Researcher: The target is a DNA-binding HxlR family transcriptional regulator from Bacteroidota, possibly just one domain of it: MDLVEPISHQACTGMLTAVGDSLYVIGGKWKLRVIVALRGGNKRFNEIQRTLDGISARVLSSELKELEMNGFVKRIVHTQSPVVVEYQITDYAGTLNEVLQALAEWGTQHRDKIRRER

The starting binder is a nanobody, numbered sequentially along its chain: QVQLQESGGGLVQPGGSLRLSCAASGFTFSKYYMRWYRQAPGEEREFVAFITPRLGITNYADSVKGRFTISRDNGKNTLYLQMNSLKPEDTAVYFCVASLDYDDLSWGQGTQVTVSS

The two are predicted to dock like this:
């Protein structure tokens, strides 16, 4: 949908609702970035934290719990010696692939524009 | 290995049009961010246009907005620049540029565009 062209009130209301539903589940500073970090393979908690540079352990713990509750990430406990806990993206997280691609493309073009202007 | 070959440059009168092409090989074109740059004699390379790999989000230098159109055909591994309403100040060597991200740019050899009466 071209946001610079007129749209109906019905289409506008529908878009507002859908965007709101999406942000409710995957919004915020970290959730999608956690998913991106795990697309490269299973990771332990401290590996995710290092990948996301600047996230506190408290925040990462909360983000992972919400992602698990919404079905995007699962926590895997390997009970063999030593005990290892890993995080893995689910097949359902694959439904976000196009969303992630769109954010990356828009973010890259925006950064390129800002670098050229400043 | 990234290979980029520009074509379509030439001599054109002010107000005229040209369409530049850039044939790409040696990489997965549909994953790459593509740009056009240009360089006039004695000047630094200047950004012209940008297009993203899948969604086709575009951005243009102010000096060419409304006159130039960047496009791509991922099925033909080809980047295009449609240049309309050409002005003498558009005279330059035009470069096709590819990257997977912002900082790892690969450049073509360029094609000359000359706008003069």

Modeller: The structures and the changes in binding are all computed, not measured.

Researcher: Is the interaction with the target likely to be reinforced by P53→G/L55→S in the binder?

Modeller: No, likely undermined. In the starting design both CDR2 residues rest against target E105, and L55 also covers target A102. The mutant has no reliable pose, but a looser loop and the loss of a hydrophobic side chain could each hurt. The start remains the running best.

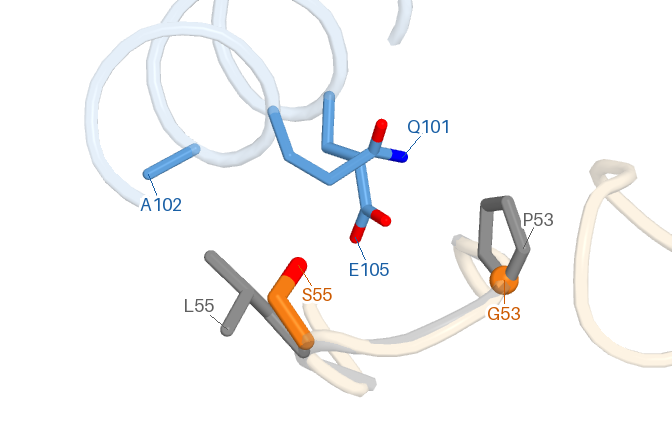
P53→G/L55→S overlaid on the earlier pose near target Q101, A102 and E105, with old side chains gray, new ones orange and target residues blue. Dashes in these pictures mark polar contacts in a single prediction; a bond that most other predictions lack is treated as absent in the text.

Researcher: Identify the impact of Y33→E/F50→Y/L55→F on binding strength.

Modeller: Predicted binding strength decreases, and the placement becomes uncertain. Binder Y33, in CDR1, lies against target E105 and T108, while F50 in CDR2 meets target Q109 and D112. A glutamate at 33 might repel E105, though three simultaneous substitutions obscure the cause.

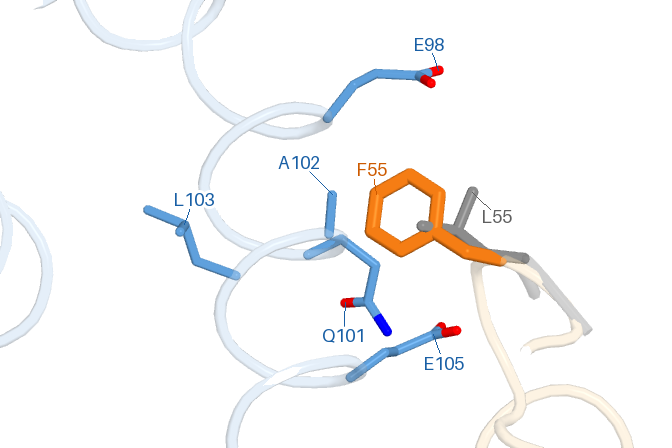
L55→F overlaid on the earlier pose near target E98, Q101, A102 and E105.

Researcher: Does the binder bind better with Y33→W/R54→P?

Modeller: No, it is predicted to bind worse, with no dependable pose. Binder R54 forms a salt bridge with target E98 and a backbone hydrogen bond to target E105. Proline has neither the charge nor a backbone NH, and tryptophan may be too bulky at 33.

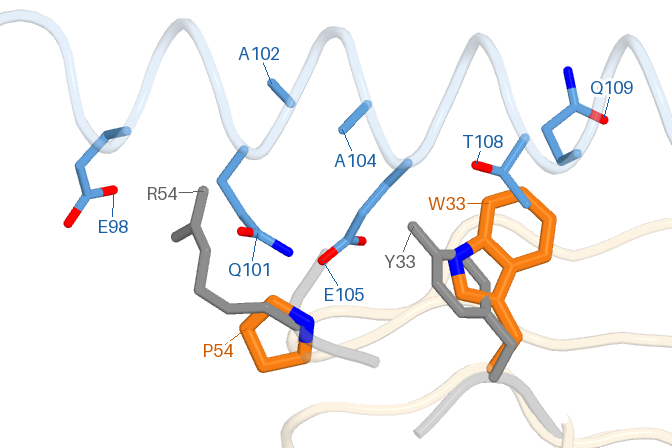
Y33→W/R54→P overlaid on the earlier pose near target E98, Q101, E105 and T108.

Researcher: How does binding shift, if at all, with Y33→L/L55→F?

Modeller: The prediction shifts downward, and the binder's position is unresolved. Leucine removes the flat ring lying against target E105 and T108, while phenylalanine adds bulk beside target A102. This pair alone cannot tell us which matters.

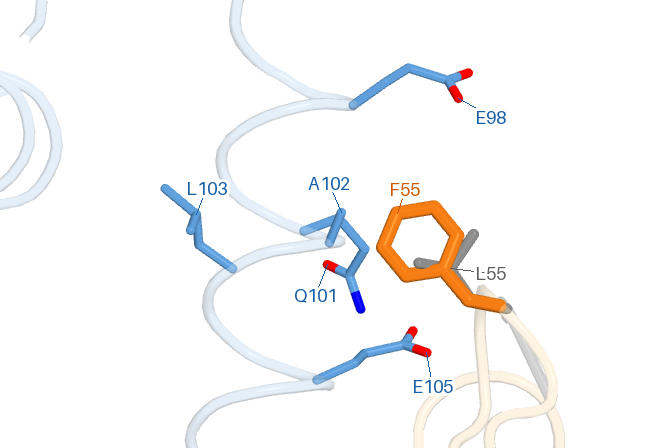
L55→F overlaid on the earlier pose beside target Q101, A102 and E105.

Researcher: Is T52→E/D103→E likely to reinforce the interaction?

Modeller: No, it is likely undermined. Binder T52 hydrogen-bonds to target E105, and D103 in CDR3 pairs with target R115. No trustworthy pose emerges, but D103→E keeps its charge, whereas T52→E replaces a hydrogen-bond partner of E105 with a like charge, making it the more plausible problem.

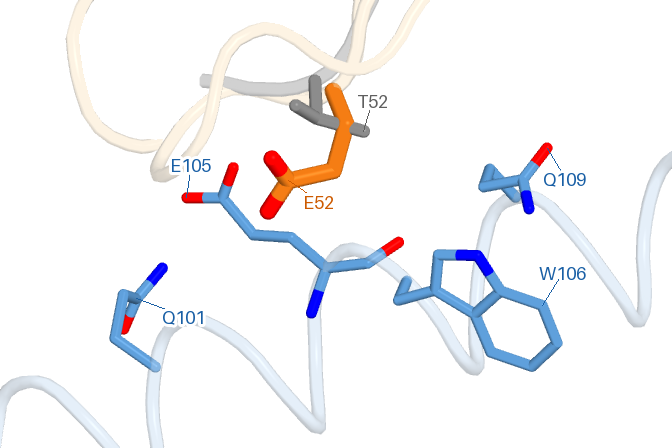
T52→E overlaid on the earlier pose near target E105, W106 and Q109.

Researcher: What is the impact of P53→R/I57→L/N59→Q?

Modeller: Computed binding strength decreases, without a settled pose. Binder I57 fits against target E105, W106 and Q109, and N59 hydrogen-bonds to target Q109 and R116. Changing their branching and length while removing the rigid proline may spoil the fit of CDR2.

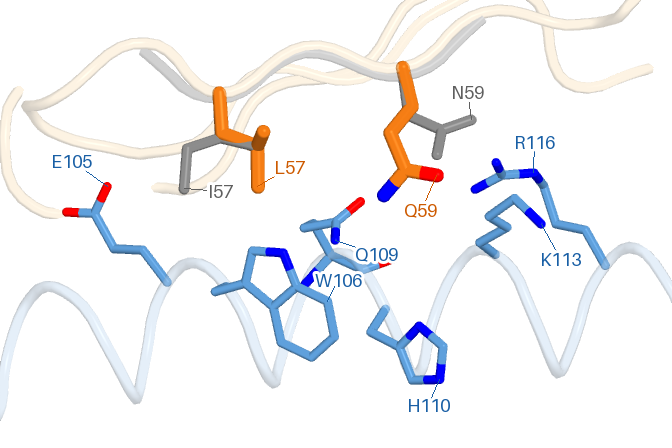
I57→L/N59→Q overlaid on the earlier pose near target W106, Q109, K113 and R116.

Researcher: Does it bind better with Y33→Q/P53→Q?

Modeller: No, worse in the prediction. Two rings that sit against target E105 become flexible polar chains, which may provide a less defined surface. The new contacts are too uncertain to read, and the starting design is still the running best.

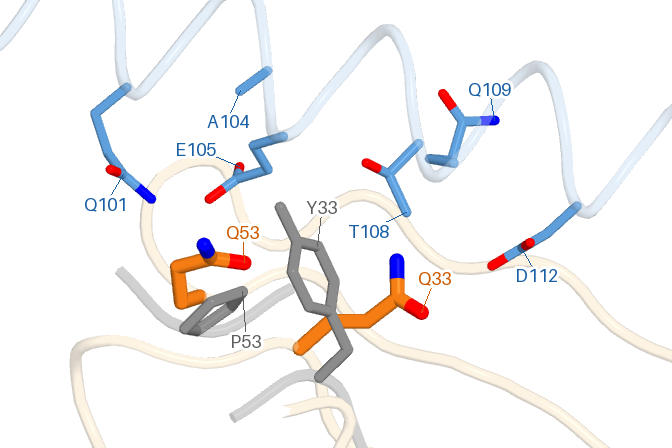
Y33→Q/P53→Q near target Q101, E105 and T108.

Researcher: Which way, if any, does binding shift with L55→F/D101→E?

Modeller: It is predicted to shift upward, and this mutant becomes the running best. Binder F55 keeps leucine's contacts with target A102 and E105, including the backbone hydrogen bond, and extends to target Q101. Binder N59 loses its contact with target K113. Position 101 in CDR3 makes no lasting contact before or after, so the broader ring is the likelier contributor, although it isn't tested alone. The earlier losses involving L55→F probably came from the accompanying substitutions.

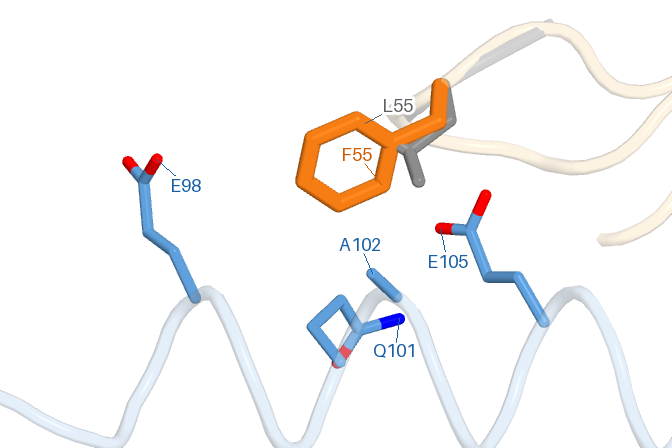
L55→F beside target E98, Q101, A102 and E105.

Researcher: Is the interaction likely to be reinforced by F50→L/F55→K?

Modeller: No, likely undermined severely, with no reliable pose. Leucine offers less surface to target Q109 and D112. Lysine replaces the ring spread over target Q101, A102 and E105 with a narrow, charged chain, which may suit that patch poorly despite the nearby acids.

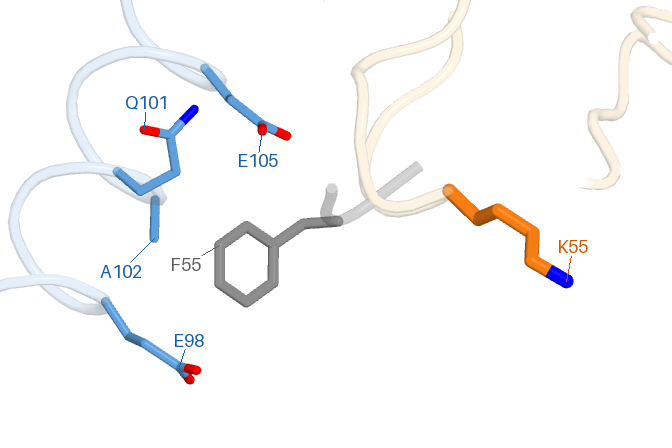
F55→K overlaid on the earlier pose near target Q101, A102 and E105.

Researcher: Identify the impact of R54→K/D103→E.

Modeller: Predicted binding strength increases, giving a new running best. Binder K54 preserves arginine's salt bridge to target E98, its packing against target Q101 and the backbone bond to target E105. Binder D103 only grazes target R115 by this stage, and E103 finds no stable partner. Both charges are conserved, and the contacts don't explain the gain.

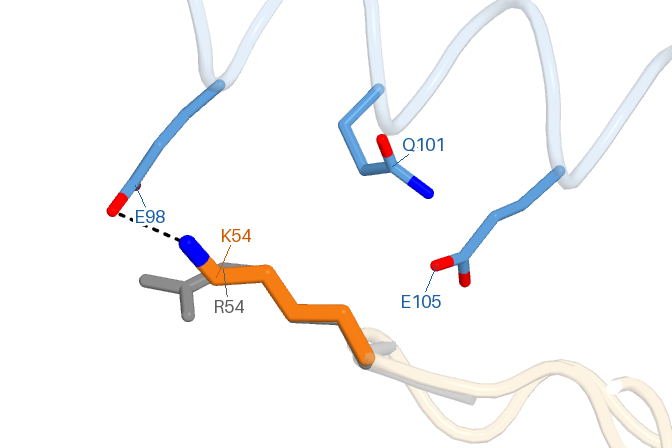
R54→K beside target E98, Q101 and E105.

Researcher: Does the binder bind better with F55→L/G56→K?

Modeller: No, it is predicted to bind far worse, and its placement is unclear. In the running best, F55 spans target E98, Q101, A102 and E105, while G56 just brushes E105. Returning to leucine may give up that coverage, though the effect of replacing glycine can't be separated out.

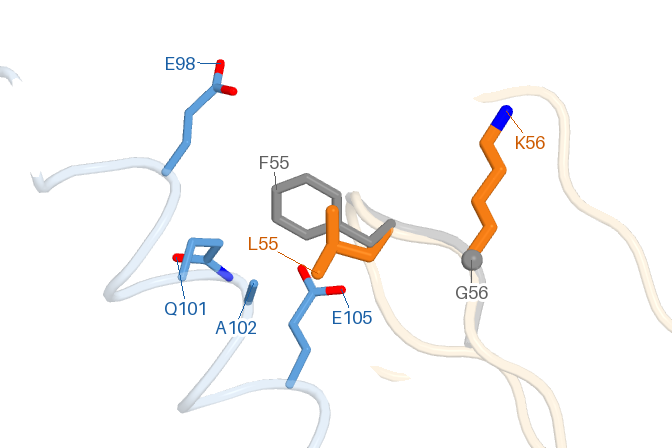
F55→L/G56→K overlaid on the earlier pose near target E98, Q101, A102 and E105.

Researcher: Can you tell me how binding shifts with Y33→L/T52→H?

Modeller: It shifts sharply downward in the prediction, leaving no credible pose. Both binder positions touch target E105. Leucine removes the aromatic ring, and histidine may be too large to reproduce threonine's close hydrogen bond.

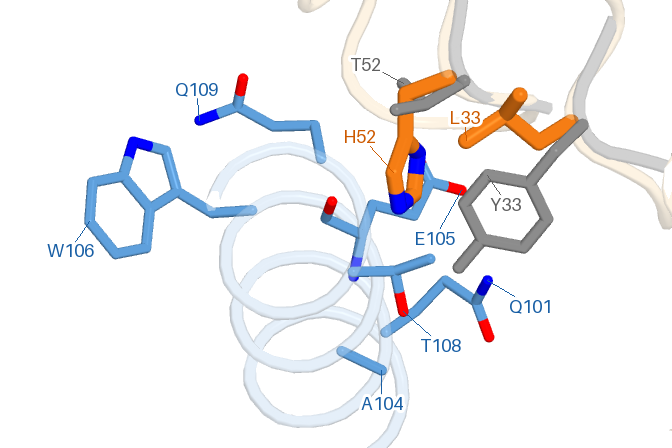
Y33→L/T52→H overlaid on the earlier pose near target E105, T108 and Q109.

Researcher: Is F50→L/Y102→L likely to reinforce the interaction?

Modeller: Yes, likely reinforced, and both substitutions join the running best. In CDR3, Y102 has been leaning on target R111, whereas L102 settles against target T108 and D112. Binder L50 only skims target Q109 and D112, but T52 gains contact with Q109. The smaller side chains may let the loops sit differently against the helix. Since leucine is tolerated at 50 here, F55→K looks the likelier cause of the earlier large loss.

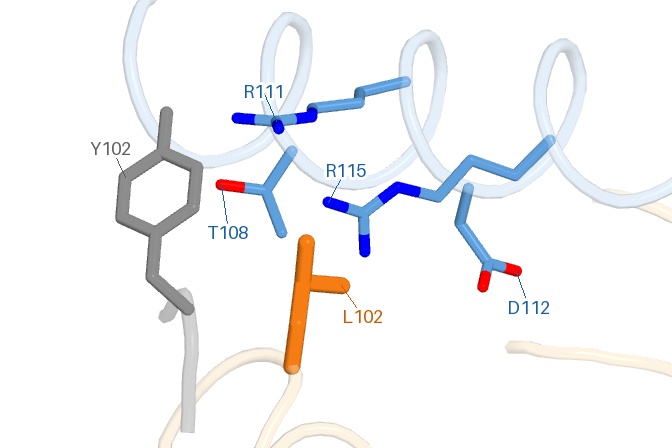
Y102→L near target T108, R111, D112 and R115.

Researcher: What does Y33→F/F55→V do to binding strength?

Modeller: Modelled binding strength decreases. Binder F33 keeps target T108 but lets go of target E105. V55 retains most of the ring's contacts but no longer reaches target E98, and binder K54 loses its salt bridge to that residue. Binder L102 picks up target R115, but losing both links to E98 may outweigh that.

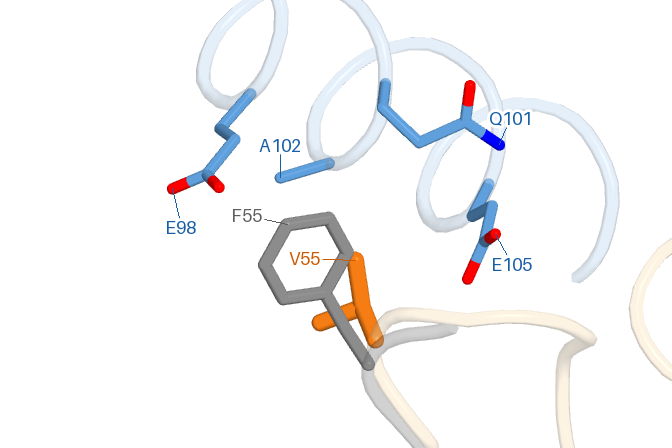
F55→V beside target E98, Q101, A102 and E105.

Researcher: Does it bind better with N59→Q/L102→E?

Modeller: No, far worse according to the prediction. Binder Q59 still hydrogen-bonds to target Q109 and touches target K113, but loses the bond to target R116. Binder E102 gives up leucine's packing on target T108 and D112, plausibly because D112 repels it. Binder T52 also slips away from Q109.

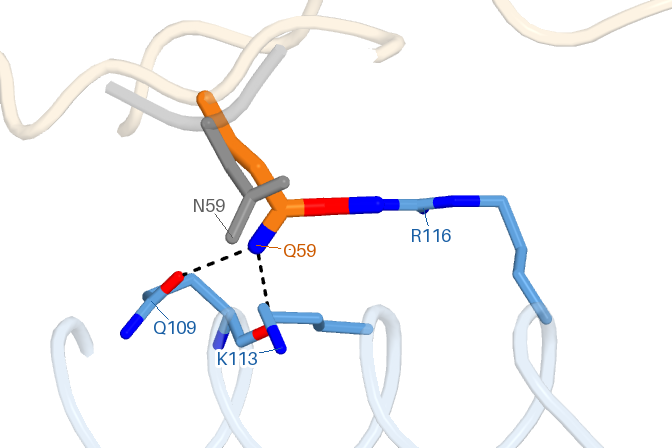
N59→Q near target Q109, K113 and R116.

Researcher: How does binding shift, if at all, with Y33→F/R35→Q/G56→K?

Modeller: The predicted shift is upward, so all three enter the running best. Binder F33 holds only target T108, Q35 in CDR1 gives up arginine's salt bridge to target D112, and K56, like glycine, hardly meets target E105. Binder L50 now packs against target Q109, but K54 loses target Q101 and N59 loses its bond to target R116.

These mostly lost contacts don't explain the improvement. With Y33→F and G56→K tolerated here, their earlier losses point more toward the accompanying removal of F55.

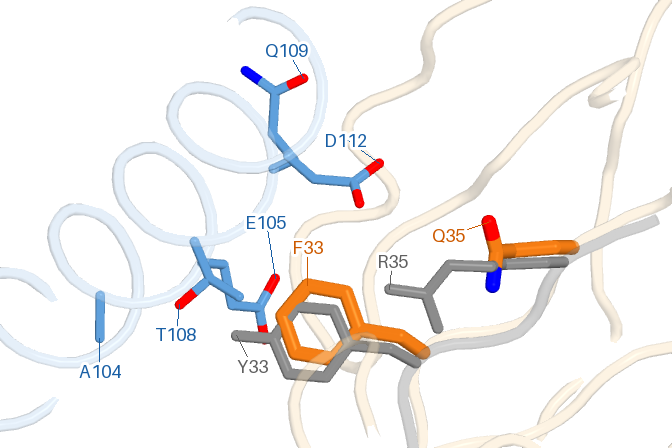
Y33→F/R35→Q near target E105, T108, Q109 and D112.

Researcher: Is the interaction likely to be reinforced by P53→N/K54→H?

Modeller: No, likely undermined. Binder N53 makes only glancing contact with target Q101 and E105, where proline sat firmly against E105. Binder H54 keeps the backbone bond and touches Q101, but the salt bridge to target E98 disappears. Histidine is shorter than lysine and mostly uncharged, which could account for that.

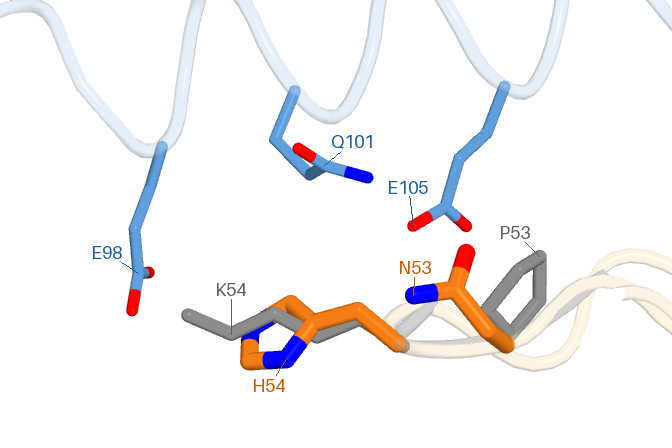
P53→N/K54→H near target E98, Q101 and E105.

Researcher: Identify the impact of F33→L/K56→N/N59→M.

Modeller: Predicted binding strength decreases greatly, and no pose can be trusted. Leucine removes the ring against target T108, and methionine cannot replace asparagine's hydrogen bond to target Q109. Binder K56 has little contact to lose, so the other two are the stronger suspects.

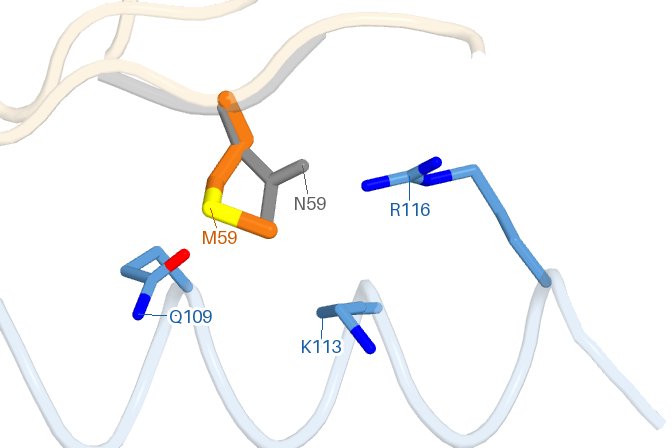
N59→M overlaid on the earlier pose near target Q109, K113 and R116.

Researcher: Which design comes out best overall?

Modeller: The one carrying Y33→F/R35→Q/F50→L/R54→K/L55→F/G56→K/D101→E/Y102→L/D103→E. It is predicted to bind far better than the start, with moderate confidence in its interface.

Its sequence is: QVQLQESGGGLVQPGGSLRLSCAASGFTFSKYFMQWYRQAPGEEREFVALITPKFKITNYADSVKGRFTISRDNGKNTLYLQMNSLKPEDTAVYFCVASLELEDLSWGQGTQVTVSS

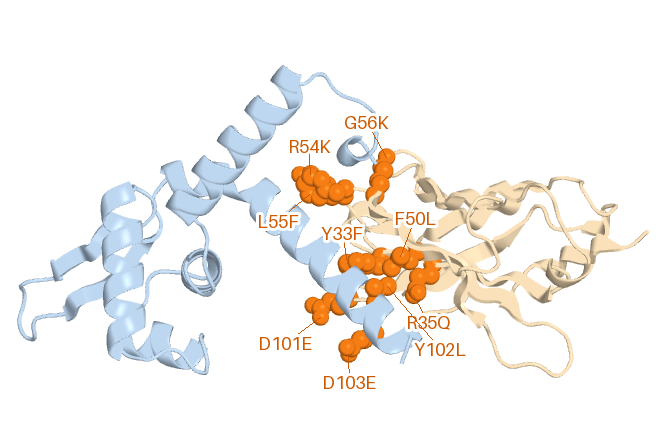
The whole final complex, with the target pale blue, the binder pale orange and side chains that differ from the start shown as orange spheres.

Researcher: What does this target want from a binder?

Modeller: The predictions favor a close fit along the helical stretch from target E98 to R116, carried mainly by CDR2. Target E105 is central: binder T52 hydrogen-bonds to it, as does the backbone at 54 and 55, while P53 and I57 pack against it. A long positive side chain at binder 54 reaches target E98, and phenylalanine at 55 covers the surface from E98 to E105.

Further along, the favored binder has tyrosine or phenylalanine at 33 against target T108, asparagine at 59 bonding to target Q109, and leucines at 50 and 102 packing around Q109 and, for 102, D112. Framework F47 rests on target R116, and binder E103 pairs with target R115 in the final model. The salt bridge from binder 35 appears dispensable.

The predictions argue against acids facing target E105 or D112, against replacing binder T52, P53 or N59, and against losing the ring at 33 or 55 or the charge at 54. Every mutant combines substitutions, so these preferences are inferences from the combinations tried.